# Fitting a helical minibinder to a PPPDE domain protein

## The starting design

The starting design is a 66-residue minibinder that lays its second and third helices against a PPPDE domain-containing protein from Novosphingobium sp. FSW06-99.

Target sequence: MAHARVMVLFHSFNGSLFFGRYPHAFIELSGTLDADGRVIHENYGYTGNGTAMQALAGPMPGTIASEKEDYVKSTNVHFAVPISDQQYFAIRQEIERWRSGPESTYNLETHNCVNFVARIAELVGLKSEVPRSFEKRPKAWLNYLIGLNPQLHAQPIK

Starting binder sequence: MKTPEEMLEKLQRELGRAKSAEDFRERLRAIARDYLREAPKSESPEELRIIDNLFSGFLARWMQQQ

A model of the two together, with the target as the first chain:
């Protein structure tokens, strides 16, 4: 049976002045669950639940957002990790902690999209840490994460 | 002051004077806080969205200066 397992794909968006979108890190889940063959095609990122002005001004409510396919296609894919069904469901439980649970207070400086993705990386068995210099630099941070995890055999994105 | 054009001019002027990435951040944050404090509650949703897109763009620039 030639079904692909669920993969977690790690994405960054560079940012765009013209489209009013600032740099972002998020995950994509794609593939087929082992137990029941359910097809998964989802994406999740952590963001402020409001305006960029509010995010600049200070801590604010956070939420999990899913982006449209055109946005996802415009982003960098840094690497992918195959996951078990158990890991998939653990990720889904973690997502709810950031959507409206204990992790849902967004802070652009200290508790943002990079921190969410770092937690997911940890759940799938990667060495994961967020140095202060990377907390506002999603693309650079995912390249740094590649260096921490040579088993990925991934190349940094320029 | 509340039109997208006036806000863009203010952002360009103030942020163009920034002497460092930290100064850029402080200026951008201050302008955002001032706008949120002083913005009328009944403003056009379209204009608010356009103005927020401006802040998002300059935030993107600041994040890339890190």
């Amino acid at each position: 049976m030639a079904h692909a397992r669920v993969m977690v794909l790690f994405h960054s968006f560079n940012g765009s002045l013209f489209f009013g979108r600032y740099p972002h890190a998020f995950i994509e889940l794609s593939g087929t669950l082992d137990a029941d063959g359910r097809v998964i095609h989802e994406n999740y990122g952590y963001t402020g639940n409001g305006t960029a002005m509010q995010a600049l001004a200070g801590p604010m409510p956070g939420t999990i957002a899913s982006e449209k396919e055109d946005y996802v296609k415009s982003t960098n894919v840094h690497f992918a990790v195959p996951i078990s069904d158990q890991q998939y469901f653990a990720i889904r439980q973690e997502i709810e902690r950031w959507r409206s649970g204990p992790e849902s207070t967004y802070n652009l400086e200290t508790h943002n999209c990079v921190n969410f993705v770092a937690r997911i990386a940890e759940l799938v068995g990667l060495k994961s840490e967020v140095p202060r210099s990377f907390e506002k630099r999603p693309k650079a941070w995912l390249n740094y994460l590649i260096g921490l995890n040579p088993q990925l055999h991934a190349q940094p994105i320029k | 002051m509340k039109t997208p054009e006036e806000m863009l001019e203010k952002l360009q002027r103030e942020l163009g004077r920034a002497k460092s990435a930290e100064d850029f951040r402080e200026r951008l944050r201050a302008i955002a806080r001032d706008y949120l404090r002083e913005a009328p509650k009944s403003e056009s949703p379209e204009e608010l969205r356009i103005i927020d897109n401006l802040f998002s763009g300059f935030l993107a620039r600041w994040m890339q200066q890190q």

All structures and effects on binding described here are computational predictions, not measurements.

Both binder helices contact a short target helix running from Ala52 to Ala57, mainly at Met53 and Leu56. Helix 3 continues across the target's loops, past Gly20, Tyr22 and Pro23 toward Lys136, while binder Arg25 and Arg29 form salt bridges with target Glu109. Each step below mutates the binder and compares it with the reference, the best design so far.

## The C-terminal end of helix 3

Step 1 is Met63Phe. Binder Met63 rests against target Tyr22, Pro23 and Lys136. Compared with the reference, the variant is predicted to bind far more weakly. Phe63 keeps those partners and reaches target Leu108, but binder Asn53 leaves target Gly20, and binder Gln66 loses its backbone hydrogen bond to target Arg137. The rigid ring may be too bulky to fit without shifting the helix. Met63 stays.

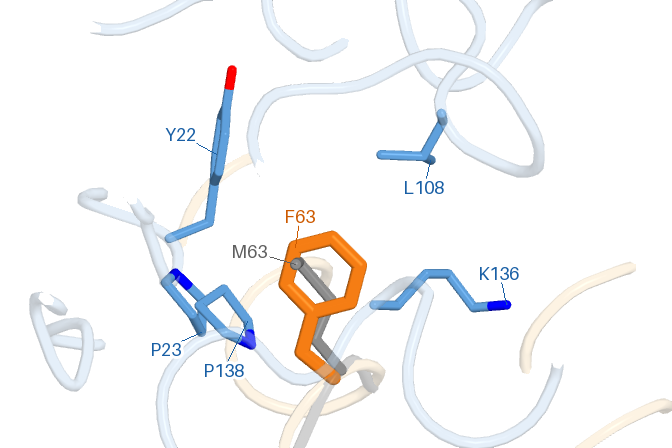
Met63Phe near target Tyr22, Pro23, Leu108 and Lys136, with the old side chain in gray, the new one in orange and target residues in blue. The close-ups each come from a single predicted structure, whose polar contacts are dashed; the text counts only contacts that most of the models share.

Step 2, Gln65Met, changes a residue with no consistent target contact. The computed effect on binding is neutral. Met65 only grazes target Lys136 and Arg137, so it probably buries too little surface to matter. The reference keeps Gln65.

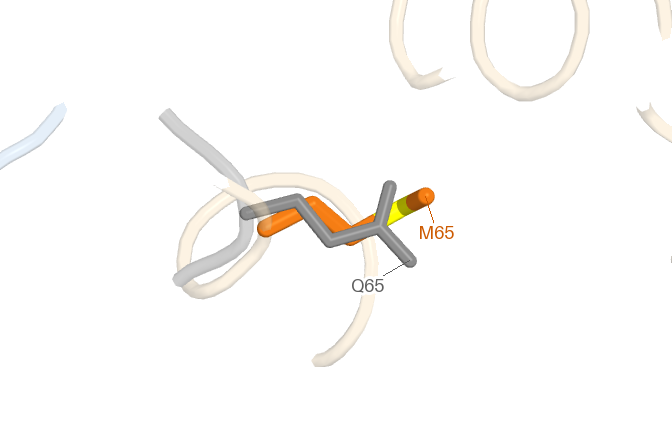
Gln65Met, with no target residue near enough to be shown.

Step 3 combines Ala60Leu and Met63Leu. Binder Ala60 touches only target Tyr22, while Met63 lies on Tyr22, Pro23 and Lys136. The pair is predicted to benefit binding. Leu60 spreads over target Leu17, Gly20, Arg21 and Tyr22, and Leu63 retains methionine's partners. Binder Ser56 trades its hydrogen bond to the target's Gly20 backbone for one to Tyr22, and binder Gln64 meets target Gly15, although contacts from binder Leu36 to target Gln54 and binder Asn53 to target Gly20 disappear. Fuller coverage of the loop is a plausible explanation, but neither mutation is tested alone. Both carry forward into the new reference.

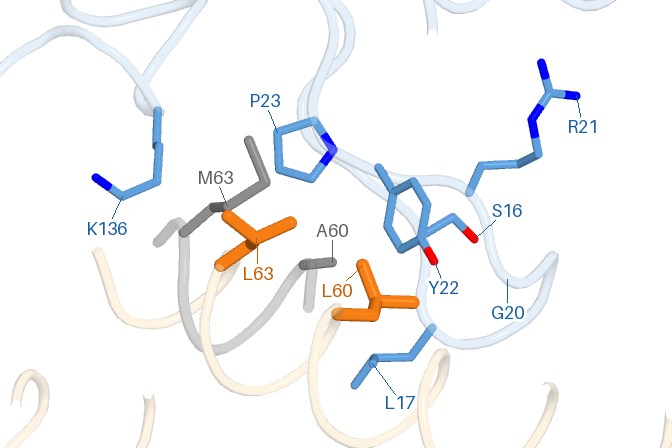
Ala60Leu and Met63Leu beside target Leu17, Gly20, Arg21, Tyr22, Pro23 and Lys136.

## The middle of helix 3

Step 4 is Asp52Glu. Binder Asp52 nestles against target Thr51, Ala52 and Met53 and hydrogen-bonds to the backbone of Ala52 and Met53. The variant is expected to be a weaker binder than the reference. Glu52 preserves the hydrogen bonds but no longer packs against Met53, and binder Leu60 loses target Arg21. Backbone NH groups at the start of a helix are good partners for a carboxylate, and aspartate probably reaches them with a closer fit than the longer glutamate. Asp52 stays.

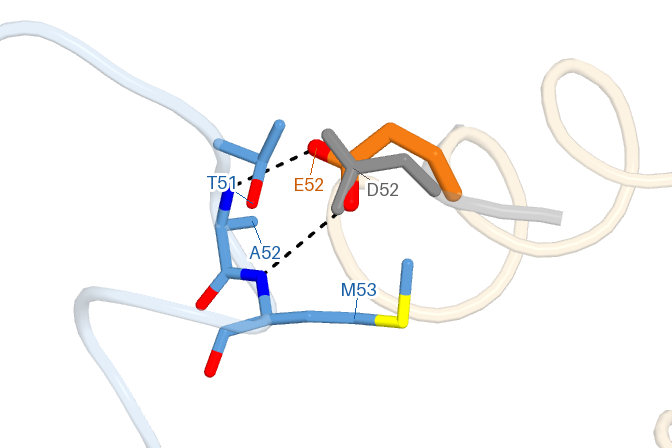
Asp52Glu next to target Thr51, Ala52 and Met53.

Step 5, Ser56Ala, removes the binder hydroxyl that hydrogen-bonds to target Tyr22. With this mutation, the complex is predicted to hold together about as well as before. Ala56 makes only light contact with target Tyr22 and Ala52, while binder Arg29 gains packing against target Leu56. The hydrogen bond seems to add little, perhaps because it merely replaces one to water. The reference keeps Ser56.

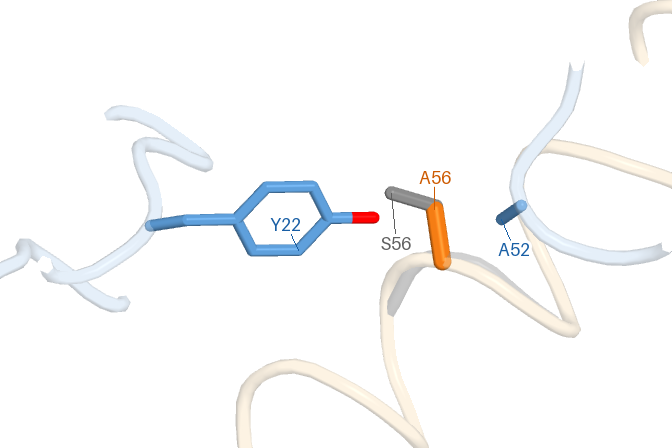
Ser56Ala beside target Tyr22 and Ala52.

## Around target Met53

Step 6 is Ala32Ile, on helix 2, where the alanine sits against target Met53 and Leu56. Modeling suggests that the mutation loosens binding greatly. The variant has no reliably predicted placement on the target, so its contacts cannot be read. A methyl group may be all that fits where the helices approach so closely. Ala32 stays.

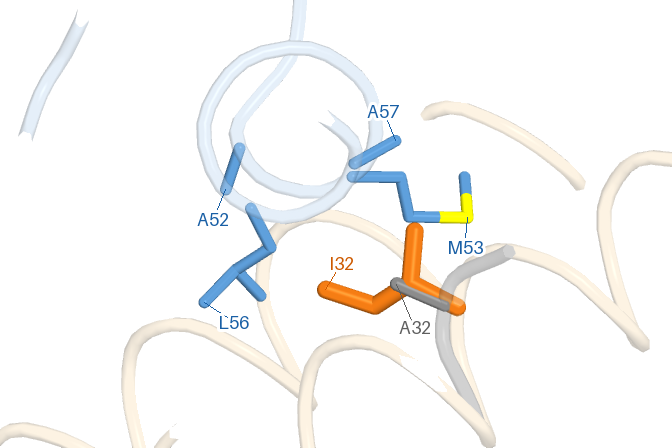
Ala32Ile, overlaid on the earlier design's pose, near target Ala52, Met53, Leu56 and Ala57.

Step 7 pairs Ala32Trp with Ser56Met. Binder Ala32 contacts target Met53 and Leu56, and binder Ser56 hydrogen-bonds to target Tyr22. Against the reference, this variant is predicted to bind much more weakly. Its position on the target is uncertain. Crowding by tryptophan would agree with the isoleucine result, though methionine may also contribute. Neither mutation is kept.

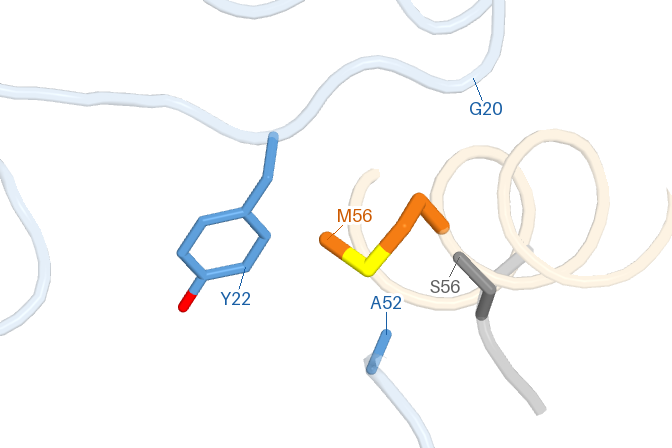
Ser56Met with target Gly20, Tyr22 and Ala52.

Step 8 makes Leu36Asp and Leu48Tyr. Binder Leu36 leans on target Met53, which binder Leu48 only brushes. The computed effect on binding is strongly unfavorable, and no dependable binding arrangement emerges. Aspartate puts a charge beside a nonpolar side chain and tyrosine adds bulk, so either could be responsible. Both leucines stay.

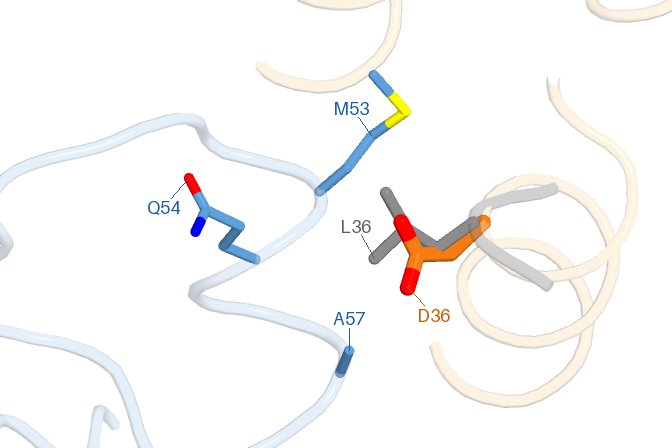
Leu36Asp, overlaid on the earlier design's pose, near target Met53, Gln54 and Ala57.

Step 9, Asp52Gln, returns to the binder residue that caps the target helix at Thr51, Ala52 and Met53. The mutation is predicted to be highly detrimental to binding. Gln52 touches only Met53, and the backbone hydrogen bonds are gone. Binder Ile51 also loses target Met53, although binder Leu59 gains target Ala52. Glutamine is about as long as glutamate but uncharged, so its larger penalty suggests that the carboxylate matters as well as the length. Asp52 is retained.

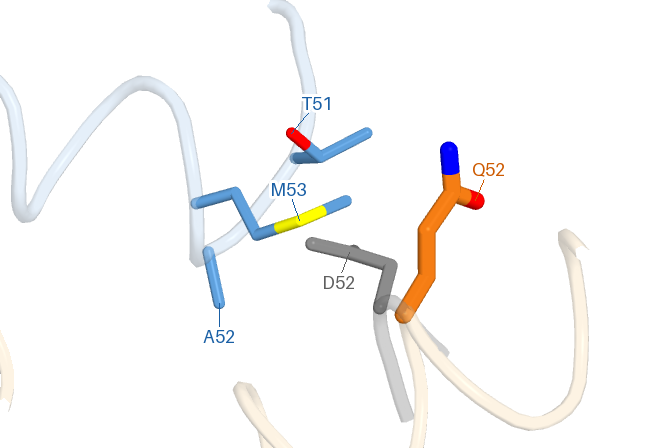
Asp52Gln at target Thr51, Ala52 and Met53.

Step 10 is Phe55Trp. Binder Phe55 covers target Met53 and Leu56. The variant is expected to bind less well than the reference. Trp55 keeps both partners, and binder Arg29, Leu59 and Trp62 gain contacts with target Leu56, Ala52 and Leu108, respectively. However, binder Ile51 loses target Met53, and binder Asp52 loses its packing against target Ala52 and its hydrogen bond to the Met53 backbone. The larger ring appears to disturb the helix cap, a cost the added contacts do not repay. Phe55 stays.

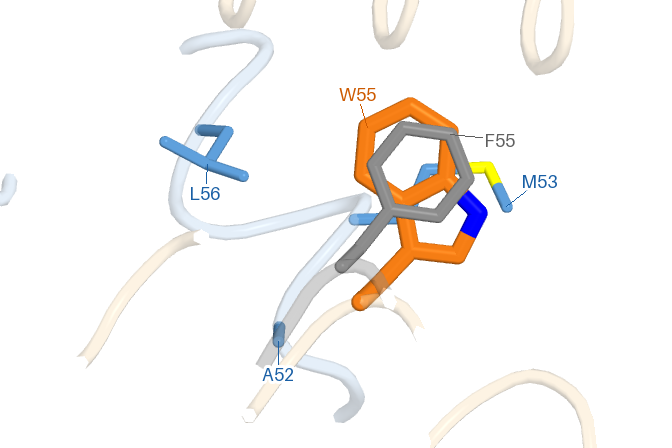
Phe55Trp beside target Ala52, Met53 and Leu56.

## Across helices 2 and 3

Step 11 combines Arg33Gln and Leu59Phe. Binder Arg33 touches target Ala57 and hydrogen-bonds to its backbone, while binder Leu59 sits among target Tyr22, Leu56 and Leu108. With these mutations, the modeled complex weakens. Gln33 reproduces arginine's contacts, and Phe59 keeps leucine's while reaching target Lys136. Binder Arg25 and Arg29 make new contacts with the target helix, but binder Ala32, Leu60 and Leu63 lose target Leu56, Arg21 and Tyr22, respectively. The ring may push its neighbors out of place, though its effect cannot be separated from that of Gln33. Neither mutation is kept.

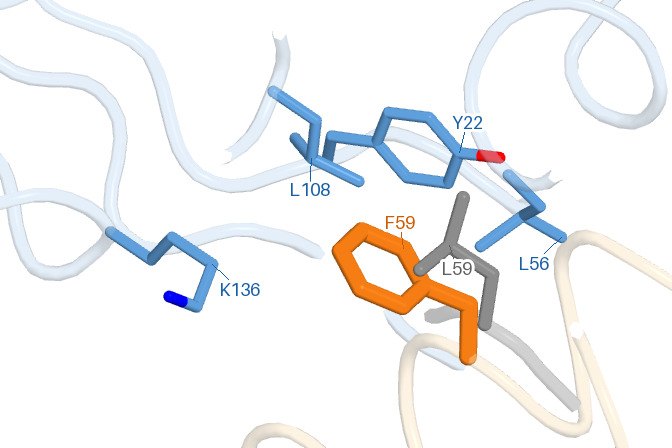
Leu59Phe among target Tyr22, Leu56, Leu108 and Lys136.

Step 12 makes Leu28Tyr and Asp52Val. Binder Leu28 rests on target Leu56, and binder Asp52 caps the target helix. The prediction is that this pair loosens binding sharply, leaving no trustworthy model of the contacts. Valine's side chain cannot accept hydrogen bonds, so a lost cap is a reasonable explanation, but tyrosine may do harm of its own. The reference is unchanged.

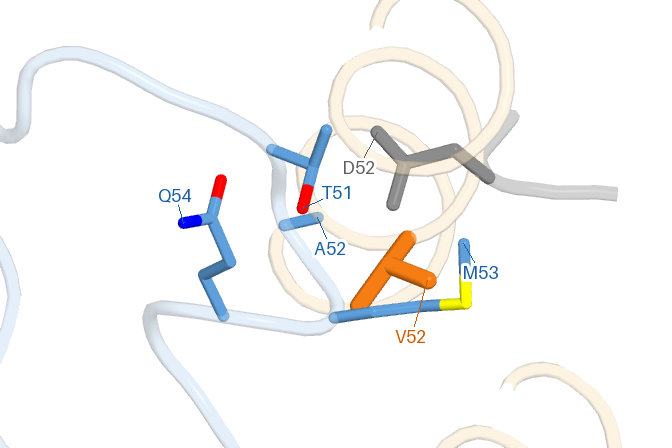
Asp52Val, overlaid on the earlier design's pose, near target Thr51, Ala52, Met53 and Gln54.

Step 13 is Ser56Asp, at the binder serine that hydrogen-bonds to target Tyr22. Relative to the reference, predicted binding is far weaker. Asp56 keeps the hydrogen bond and also packs against Tyr22, but binder Asp52 loses its packing against target Ala52 and Met53 and its hydrogen bond to the Met53 backbone. The aspartates lie a helical turn apart, so repulsion or crowding may dislodge the cap. Since alanine is tolerated, this position seems to suit a small, uncharged residue. Ser56 stays.

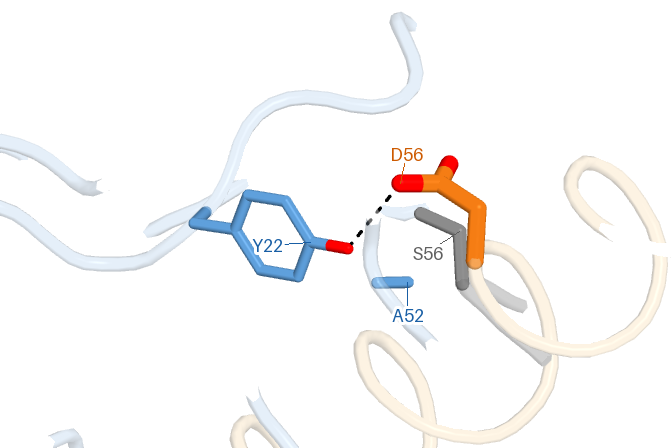
Ser56Asp next to target Tyr22 and Ala52.

Step 14 pairs Leu36Phe with Ser56Ile. Binder Leu36 touches target Met53, and binder Ser56 hydrogen-bonds to target Tyr22. The computed effect on binding is very unfavorable, and the variant cannot be placed on the target with confidence. Both side chains grow, so crowding is plausible at either site. Neither mutation carries forward.

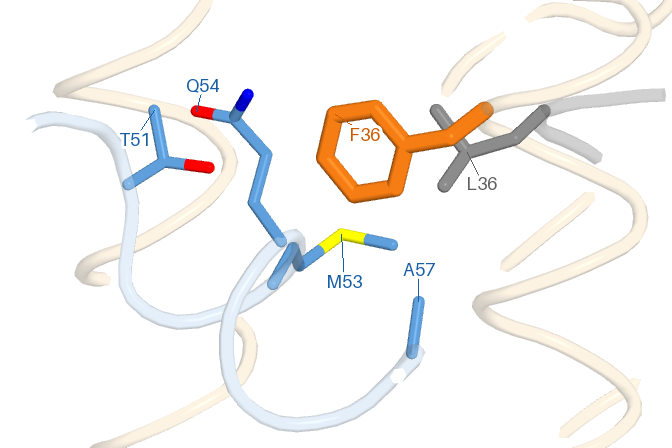
Leu36Phe near target Thr51, Met53, Gln54 and Ala57.

Step 15, Leu59Ile, changes the shape of the binder side chain lying among target Tyr22, Leu56 and Leu108. It is predicted to be severely detrimental to binding. Ile59 no longer reaches Leu108, and binder Leu60, Leu63 and Gln64 lose target Arg21, Tyr22 and Gly15, respectively. Isoleucine is the same size as leucine but branches closer to the backbone, which probably seats this part of the helix less well. Leu59 stays.

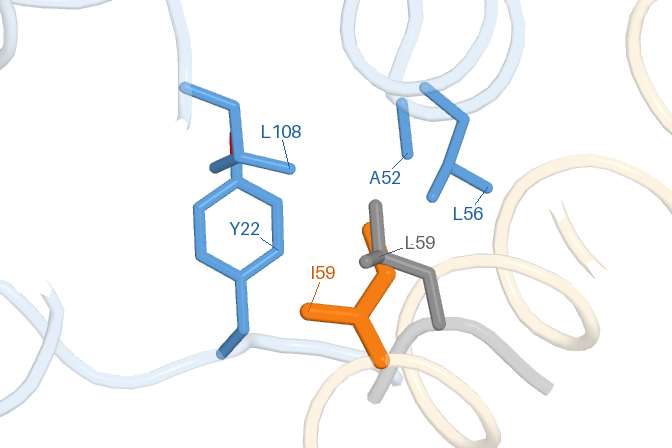
Leu59Ile with target Tyr22, Ala52, Leu56 and Leu108.

Step 16 is Arg25Leu. Binder Arg25 forms a salt bridge with target Glu109. The variant is expected to be a stronger binder than the reference. Leu25 only skims target Leu56, Glu109 and Lys136, while binder Arg29 gains packing against target Leu56 and keeps its own salt bridge to Glu109. These contacts do not fully explain the gain, though the Arg25 salt bridge may have been redundant. Leu25 enters the new reference.

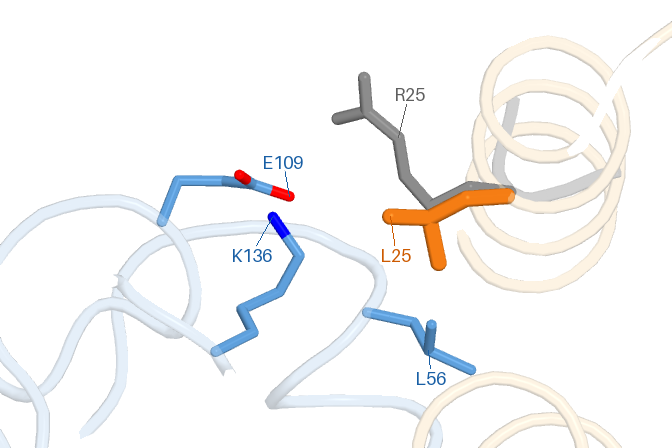
Arg25Leu near target Leu56, Glu109 and Lys136.

## The resulting interface

The best design carries Arg25Leu, Ala60Leu and Met63Leu. It is predicted to bind far better than the starting design, and its interface is modeled with confidence.

Final binder sequence: MKTPEEMLEKLQRELGRAKSAEDFLERLRAIARDYLREAPKSESPEELRIIDNLFSGFLLRWLQQQ

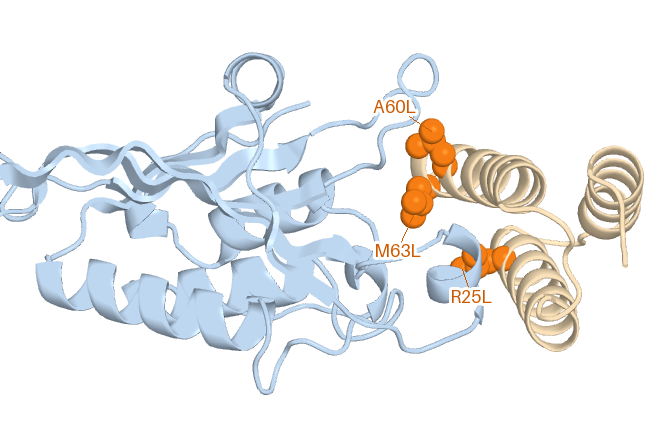
The whole final complex, with the target in pale blue, the binder in pale orange and the side chains that differ from the start as orange spheres.

## What the target wants from a binder

At the target's short helix, the predictions favor a close, largely nonpolar fit around Met53 and Leu56, supplied by binder Leu28, Ala32, Tyr35, Leu36, Ile51 and Phe55. Position 32 appears to need a very small side chain, and position 55 prefers phenylalanine to tryptophan. Binder position 52 favors aspartate, whose short reach and negative charge suit the backbone of target Ala52 and Met53.

Around target Tyr22, the predictions favor leucine at binder position 59 and leucines together at 60 and 63, with serine or alanine at 56. At the edge, binder Arg29 pairs with target Glu109 and binder Arg33 hydrogen-bonds to the target's Ala57 backbone, while position 25 does better with leucine than with arginine.

The predictions argue against added bulk at binder position 32, a longer or uncharged residue at 52, aspartate at 56, isoleucine at 59 and phenylalanine at 63. They also warn against gaining a local contact at the expense of the Asp52 cap or the packing around target Tyr22.